User: A methionine sits at the start of a helix on ClpS, the bacterial adapter protein of the ATP-dependent Clp protease. How does this 85-residue minibinder meet it and its surroundings?

Target: MPATPPTPADPRHDAQVAVEDRTRAERPRRWKVVLHNDDYTTMAFVVHVLVTHFDKSPAEATHVMLQVHHKGSGVAGVYPRDVAETKVADVTAEARANEMPLKVTAEAE

Starting binder: DRERRRRRELEEIAQFVIYIMREAKENGDEDALEELREIMKYIIEVFVDELEDDLIAEILEHYDPDDREEALEKIRRKIRRRRRQ

The predicted pose of the binder on its target:
Amino acid sequence: MPATPPTPADPRHDAQVAVEDRTRAERPRRWKVVLHNDDYTTMAFVVHVLVTHFDKSPAEATHVMLQVHHKGSGVAGVYPRDVAETKVADVTAEARANEMPLKVTAEAE
Amino acid sequence: DRERRRRRELEEIAQFVIYIMREAKENGDEDALEELREIMKYIIEVFVDELEDDLIAEILEHYDPDDREEALEKIRRKIRRRRRQ
């Protein structure tokens, strides 16, 4: 995997910059991935999901989980739309494989 | 019942928080300690009525002395209000 940034004078760099210019004018909106409280998904499972899918530390994951429990929902992370939708699908699949009814949504920021 | 199960889960979470607080202290992880102090305050502020007294006391042992005294005063006020009701 390349560890160095592209050289500015490289013709492929110039073409890549031009592509990025076109996409900058319509920057993708950010999407929240939201976990929703229910009576059956365990608190430990929610912490596990936050650590393994959302790269939270154990402390951060516990804080978000407590907010889900107390306030009804909590934000697991904010991502471009396609990443947020993938997170929803992956977390939902794992929840169902563990017989947890956890509701996960992607919501425009 | 469902409510009793949730209380047991909260107690397990509180014990987990105490565990990672001890590890953060041993490792000198100052960023984790700051975050864990906020989480412990949140647990007491919101969930004190759902936790066993021994566990509350253990959480409070990790508070600075001034924060501990403030937290104890808030807990005593909550207990007094409940006894009047």

Reply: That is the target's M43, covered by the binder's first helix, which also reaches the loop around D39. The binder's second helix runs along the target from A59 to H70. All structures and effects here are computed, not measured, with each outcome resting on a predicted interface score.

User: What does the swap I20->R do in the binder's first helix?

Reply: It is inferior by the score. I20 rests against the target's P58 and A59, whereas arginine finds no steady partner, and the helix also loses its contacts with the target's M43. A long, charged side chain probably suits that small nonpolar patch poorly. The starting sequence remains the working design.

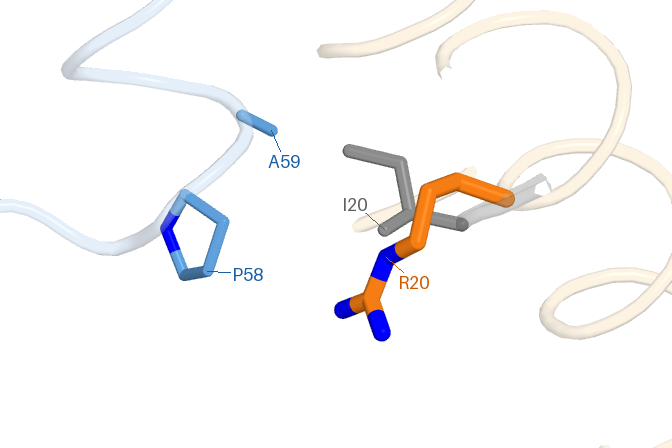
I20->R beside the target's P58 and A59, with the old side chain gray, the new one orange and target residues blue. Dashes in these pictures mark polar contacts in a single prediction; the description keeps to bonds found in a majority of the models.

User: And R5->K, in the same helix?

Reply: By the score it is far inferior, so R5 stays. Arginine hydrogen-bonds to the backbone of the target's D39, and with lysine the complex has no reliable predicted arrangement. Both are positive, which suggests that arginine's reach and hydrogen-bonding geometry matter.

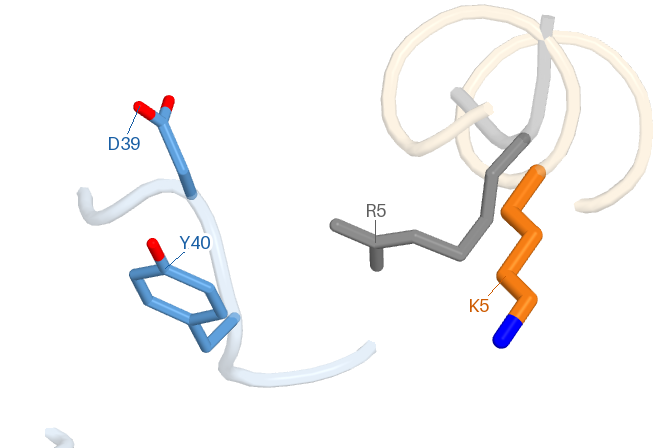
R5->K near the target's D39 and Y40.

User: What about E9->Q together with Y63->M, in a binder loop?

Reply: The pair is far inferior and is dropped. E9 touches the target's T42 and M43 and hydrogen-bonds to the M43 backbone, while the binder's Y63 has no lasting target contact. The variant cannot be placed with confidence, and this step cannot separate the two swaps.

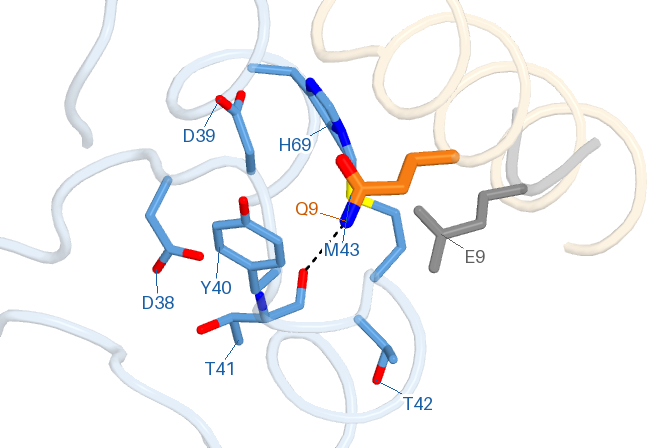
E9->Q by the target's T41, T42 and M43.

User: How does F16->W fare?

Reply: The score puts it far below the working design. F16 lies against the target's P58, a typical pairing of aromatic ring and proline. Tryptophan leaves the docking uncertain, perhaps because its double ring is too bulky, and F16 is kept.

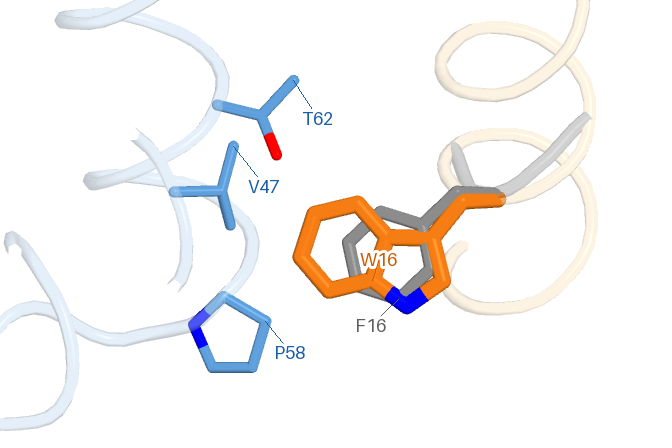
F16->W, laid onto the earlier pose, near the target's V47, P58 and T62.

User: Suppose R2->E is combined with L36->F in the second helix.

Reply: That is far inferior too, with no dependable pose, and neither swap is kept. R2 forms a salt bridge with the target's D39, and L36 touches the target's A59. Glutamate could repel D39 and phenylalanine could crowd A59, but their shares are unknown.

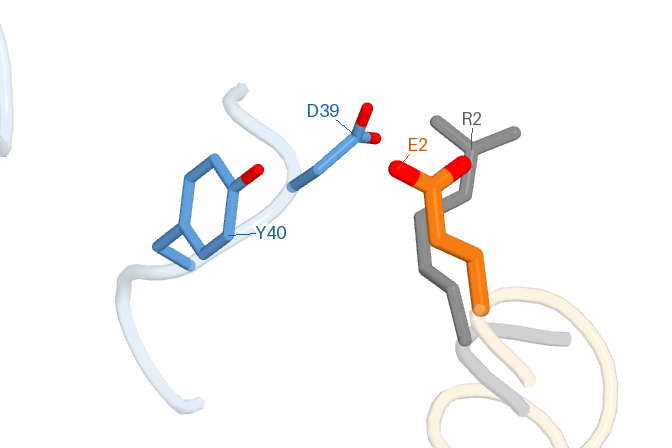
R2->E near the target's D39 and Y40.

User: And R6->A with E9->I?

Reply: By the score, this is far inferior and goes no further. R6 hydrogen-bonds to the backbone of the target's D38 and T41 and touches its D39 and H69. Neither new side chain can form hydrogen bonds, so both positions lose their polar links, plausibly explaining why no clear pose emerges.

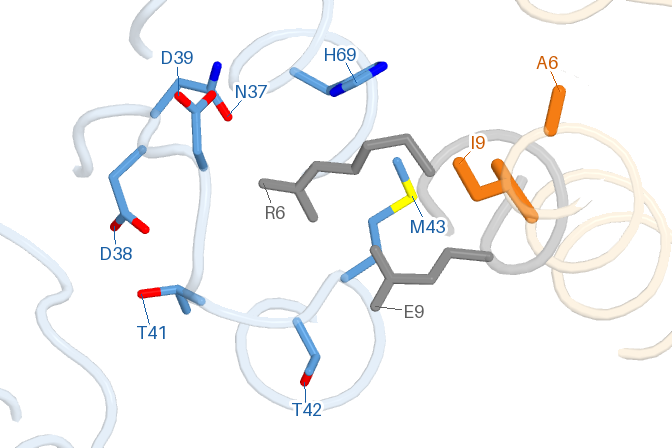
R6->A and E9->I, laid onto the earlier pose, near the target's D38, T41, M43 and H69.

User: What happens with E35->R and I43->K in the second helix?

Reply: The result is far inferior, and both are discarded. E35 lies against the target's A59 and the like-charged E60, while the binder's I43 contacts the target's L66. The variant has no trustworthy pose. Lysine against leucine may cost more than any charge relief brings, though neither swap is isolated.

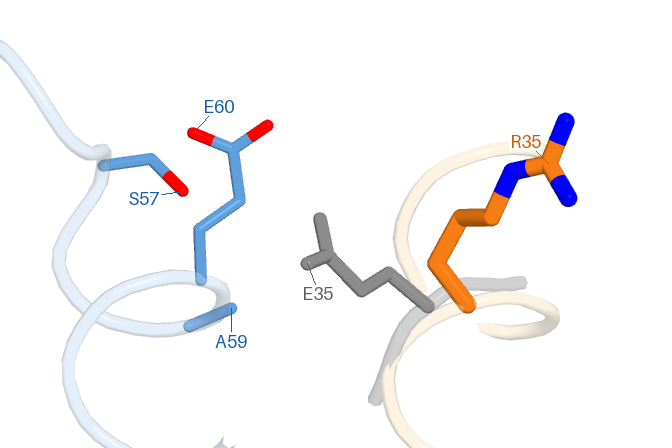
E35->R, laid onto the earlier pose, near the target's S57, A59 and E60.

User: What about R6->L alone?

Reply: Leucine is far inferior by the score, so R6 remains. Like alanine, it has no side-chain donor for the backbone of the target's D38 and T41, and the placement again becomes uncertain. Nonpolar bulk apparently cannot replace arginine at this loop.

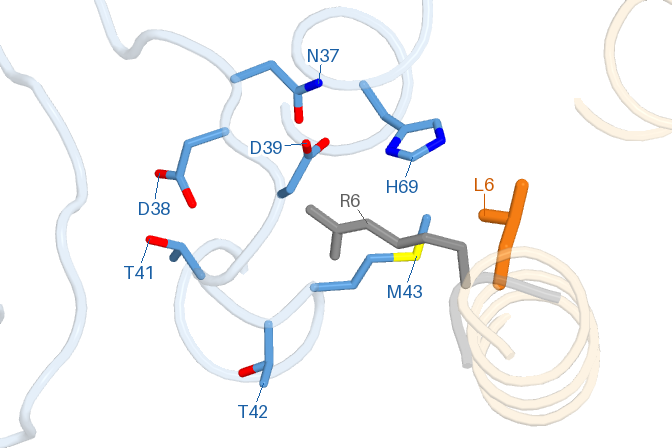
R6->L near the target's D38, D39, T41 and H69.

User: And V46->F, in the second helix?

Reply: This swap is far superior by the score and enters the working design. Both valine and phenylalanine contact the target's H70, so the partner is unchanged. A broad aromatic ring probably covers the histidine more fully than a short valine can.

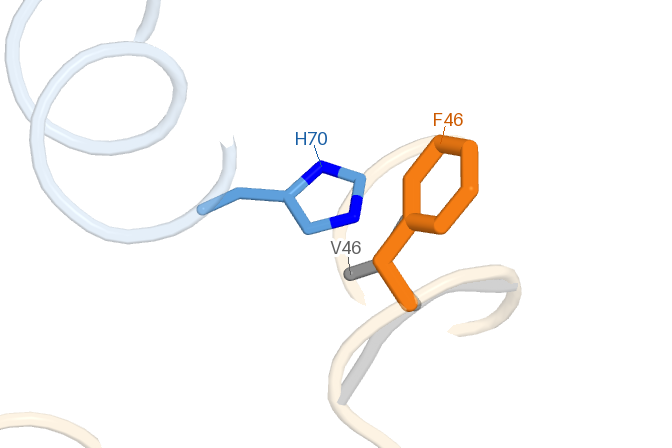
V46->F beside the target's H70.

User: What do R2->L and E35->Q do together?

Reply: They are superior by the score, and both carry forward. L2 still touches the target's D39 but gives up the salt bridge. Q35 replaces a close approach of like charges with a hydrogen bond to the target's E60. That relief is a plausible cause, but the gain belongs to the pair.

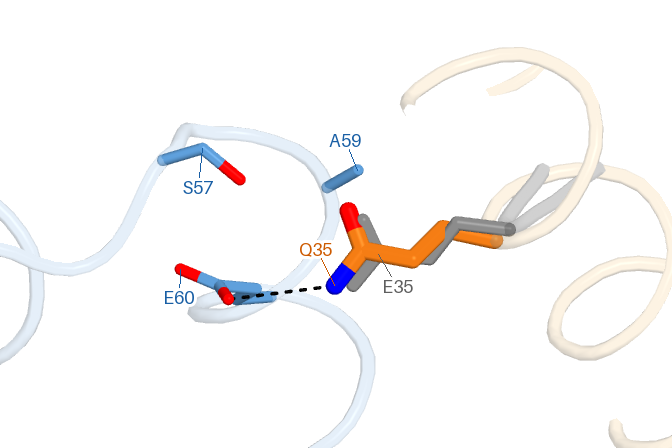
E35->Q near the target's S57, A59 and E60.

User: How about E9->D?

Reply: It comes out far inferior, and E9 stays. Aspartate still touches the target's M43 but loses T42 and the backbone hydrogen bond. The binder's R6 also loses its bonds to the target's D38 and T41, although R5 gains the target's Y40 and R6 touches H69. With charge unchanged, the shorter reach seems to shift the helix against the loop.

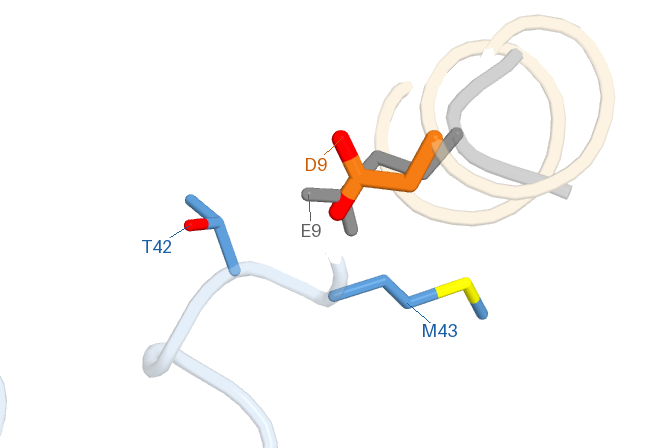
E9->D beside the target's T42 and M43.

User: And the binder's I39->V, in the second helix?

Reply: Valine is superior by the score and joins the working design. It keeps isoleucine's contacts with the target's A59 and H63. The binder's Q35 gains a hydrogen bond to the target's S57, while I20 loses touch with A59. Removing one carbon may let the helix settle more comfortably.

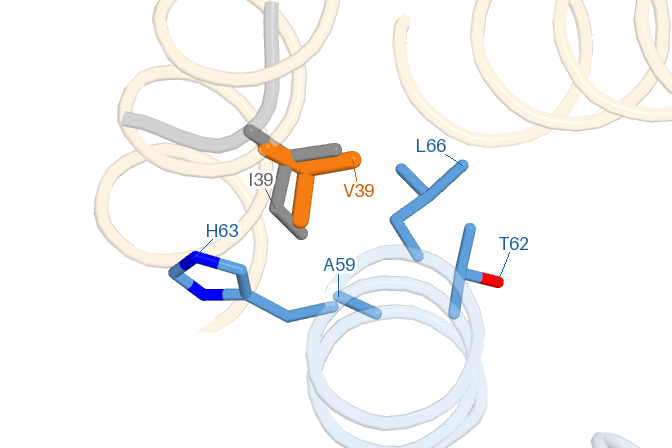
I39->V near the target's A59, T62, H63 and L66.

User: What follows from L2->K with E9->Q?

Reply: The score is about level, so neither is adopted. K2 restores a salt bridge to the target's D39, and Q9 makes the M43 backbone bond that E9 no longer holds steadily. The binder's R6 trades its bonds to the target's D38 and T41 for one to H69, and the binder's Y42 gains contact with H70. These changes may offset one another.

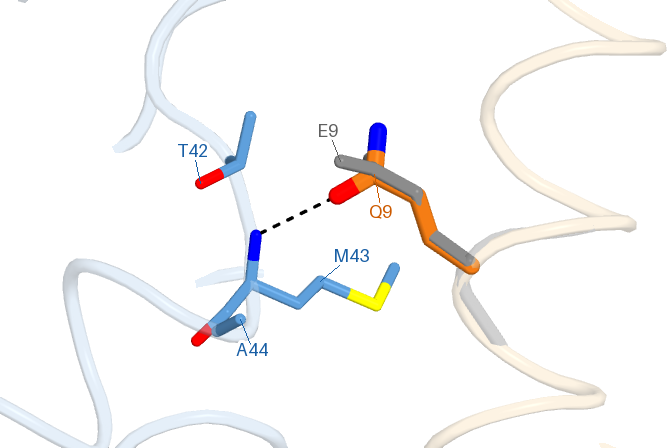
E9->Q near the target's T42, M43 and A44.

User: What about the binder's I43->F?

Reply: By the score it is inferior, and isoleucine stays. Both residues contact the target's L66, and the binder's V17 newly touches the target's T62. The contacts do not explain the drop, though a rigid ring may fit less well here.

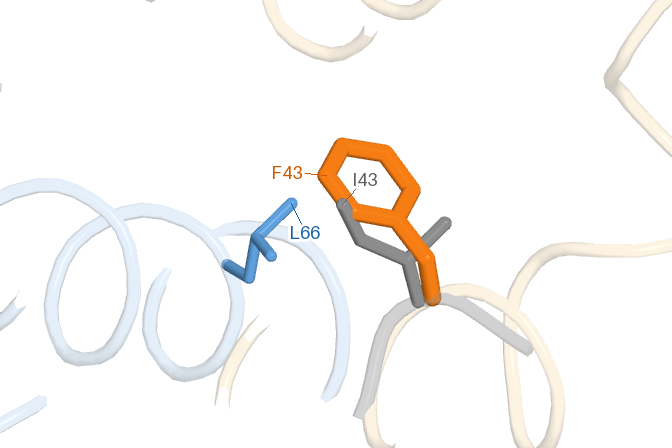
I43->F beside the target's L66, with the old binder laid onto the new pose.

User: And E9->Q by itself?

Reply: It is essentially tied with the working design and is not kept. Glutamine retains the target's T42 and M43 and adds the backbone bond, while the binder's R6 picks up the D39 backbone and H69. Length appears to matter more than charge. This also casts suspicion on Y63->M in the earlier pair, although the surrounding design has since changed.

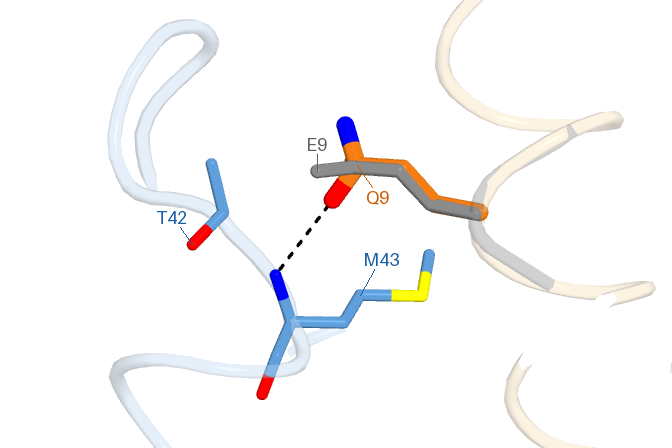
E9->Q beside the target's T42 and M43.

User: What does D1->S do at the binder's tip?

Reply: The score hardly moves, and D1 stays. Neither aspartate nor serine holds a contact with the target, consistent with a position outside the interface.

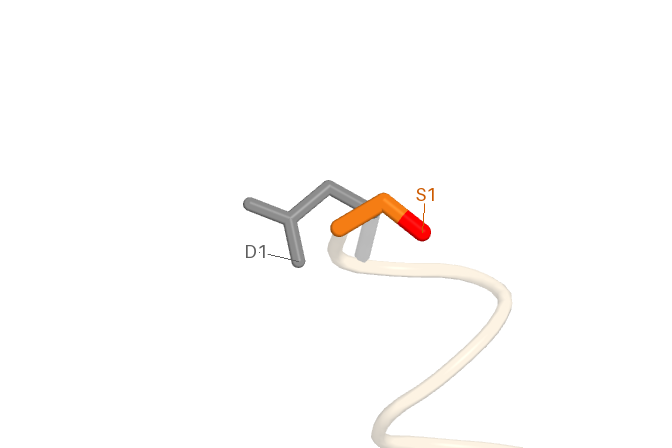
D1->S, with no target residue close enough to draw.

User: How about E9->Q with D31->E in the second helix?

Reply: They finish about even with the working design, which stands. Q9 again bonds to the target's M43 backbone, while the binder's R6 gains the target's H69 and loses its T41 bond. Binder position 31 makes no steady target contact with either acid.

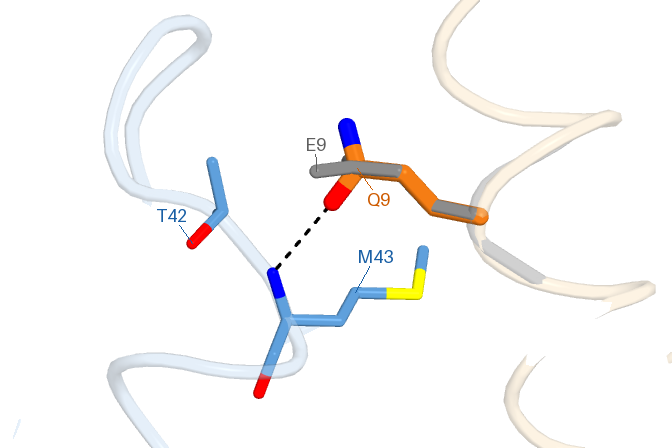
E9->Q next to the target's T42 and M43.

User: And E61->K, in the binder's third helix?

Reply: It is neither superior nor inferior by the score, and is left out. Neither side chain engages the target, which probably explains why reversing the charge matters so little.

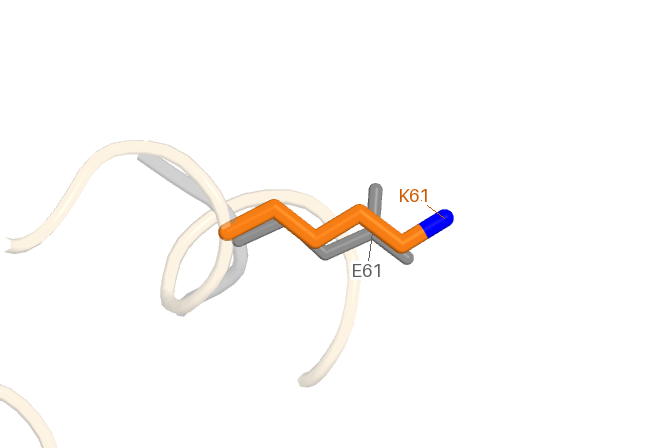
E61->K, with no target residue near enough to show.

User: What about E9->Q with R77->G in the binder's fourth helix?

Reply: The score is again comparable, so the working design is unchanged. Q9 adds its bond to the target's M43 backbone, and the binder's R6 loses its bond to T41. Binder position 77 has no steady target contact either way, though glycine generally destabilizes helices.

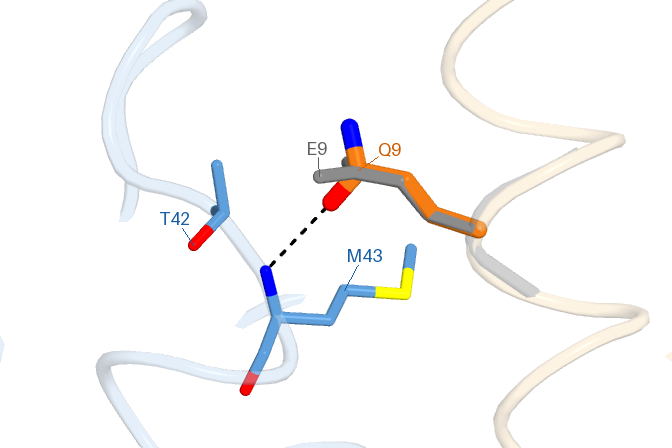
E9->Q against the target's T42 and M43.

User: Which design is best overall, and what does this target want?

Reply: The best carries R2->L, E35->Q, I39->V and V46->F. It is far superior to the start by the score, with a confidently predicted interface, though real binding is unknown.

Final binder: DLERRRRRELEEIAQFVIYIMREAKENGDEDALEQLREVMKYIIEFFVDELEDDLIAEILEHYDPDDREEALEKIRRKIRRRRRQ

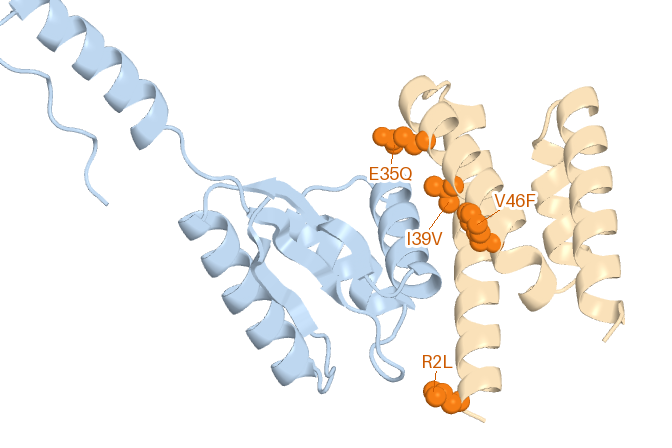
The final complex, with the target pale blue, the binder pale orange and the changed side chains as orange spheres.

At the target's D38 to T41 loop, the predictions favor arginines at binder positions 5 and 6, bonding to the backbone, while a salt bridge from position 2 appears optional. Position 9 needs the length of glutamate or glutamine to reach the target's T42 and M43. The binder's L10 and I13 also cover M43, though neither is varied here. The target's P58 is best met by phenylalanine at 16 and isoleucine at 20.

Along the second helix, the predictions favor an aromatic ring at 46 against the target's H70, the clearest single gain, with valine at 39 against A59 and H63 and isoleucine at 43 against L66. Neutral glutamine at 35 appears to suit the target's S57 and E60, though its benefit is not isolated. The binder's Y42 and F47, also unvaried, complete the cover of the target's L66 to H70.

The predictions argue against lysine at 5, leucine at 6, aspartate at 9, arginine at 20 and extra bulk at 16 or 43. Swaps away from the interface bring no predicted gain.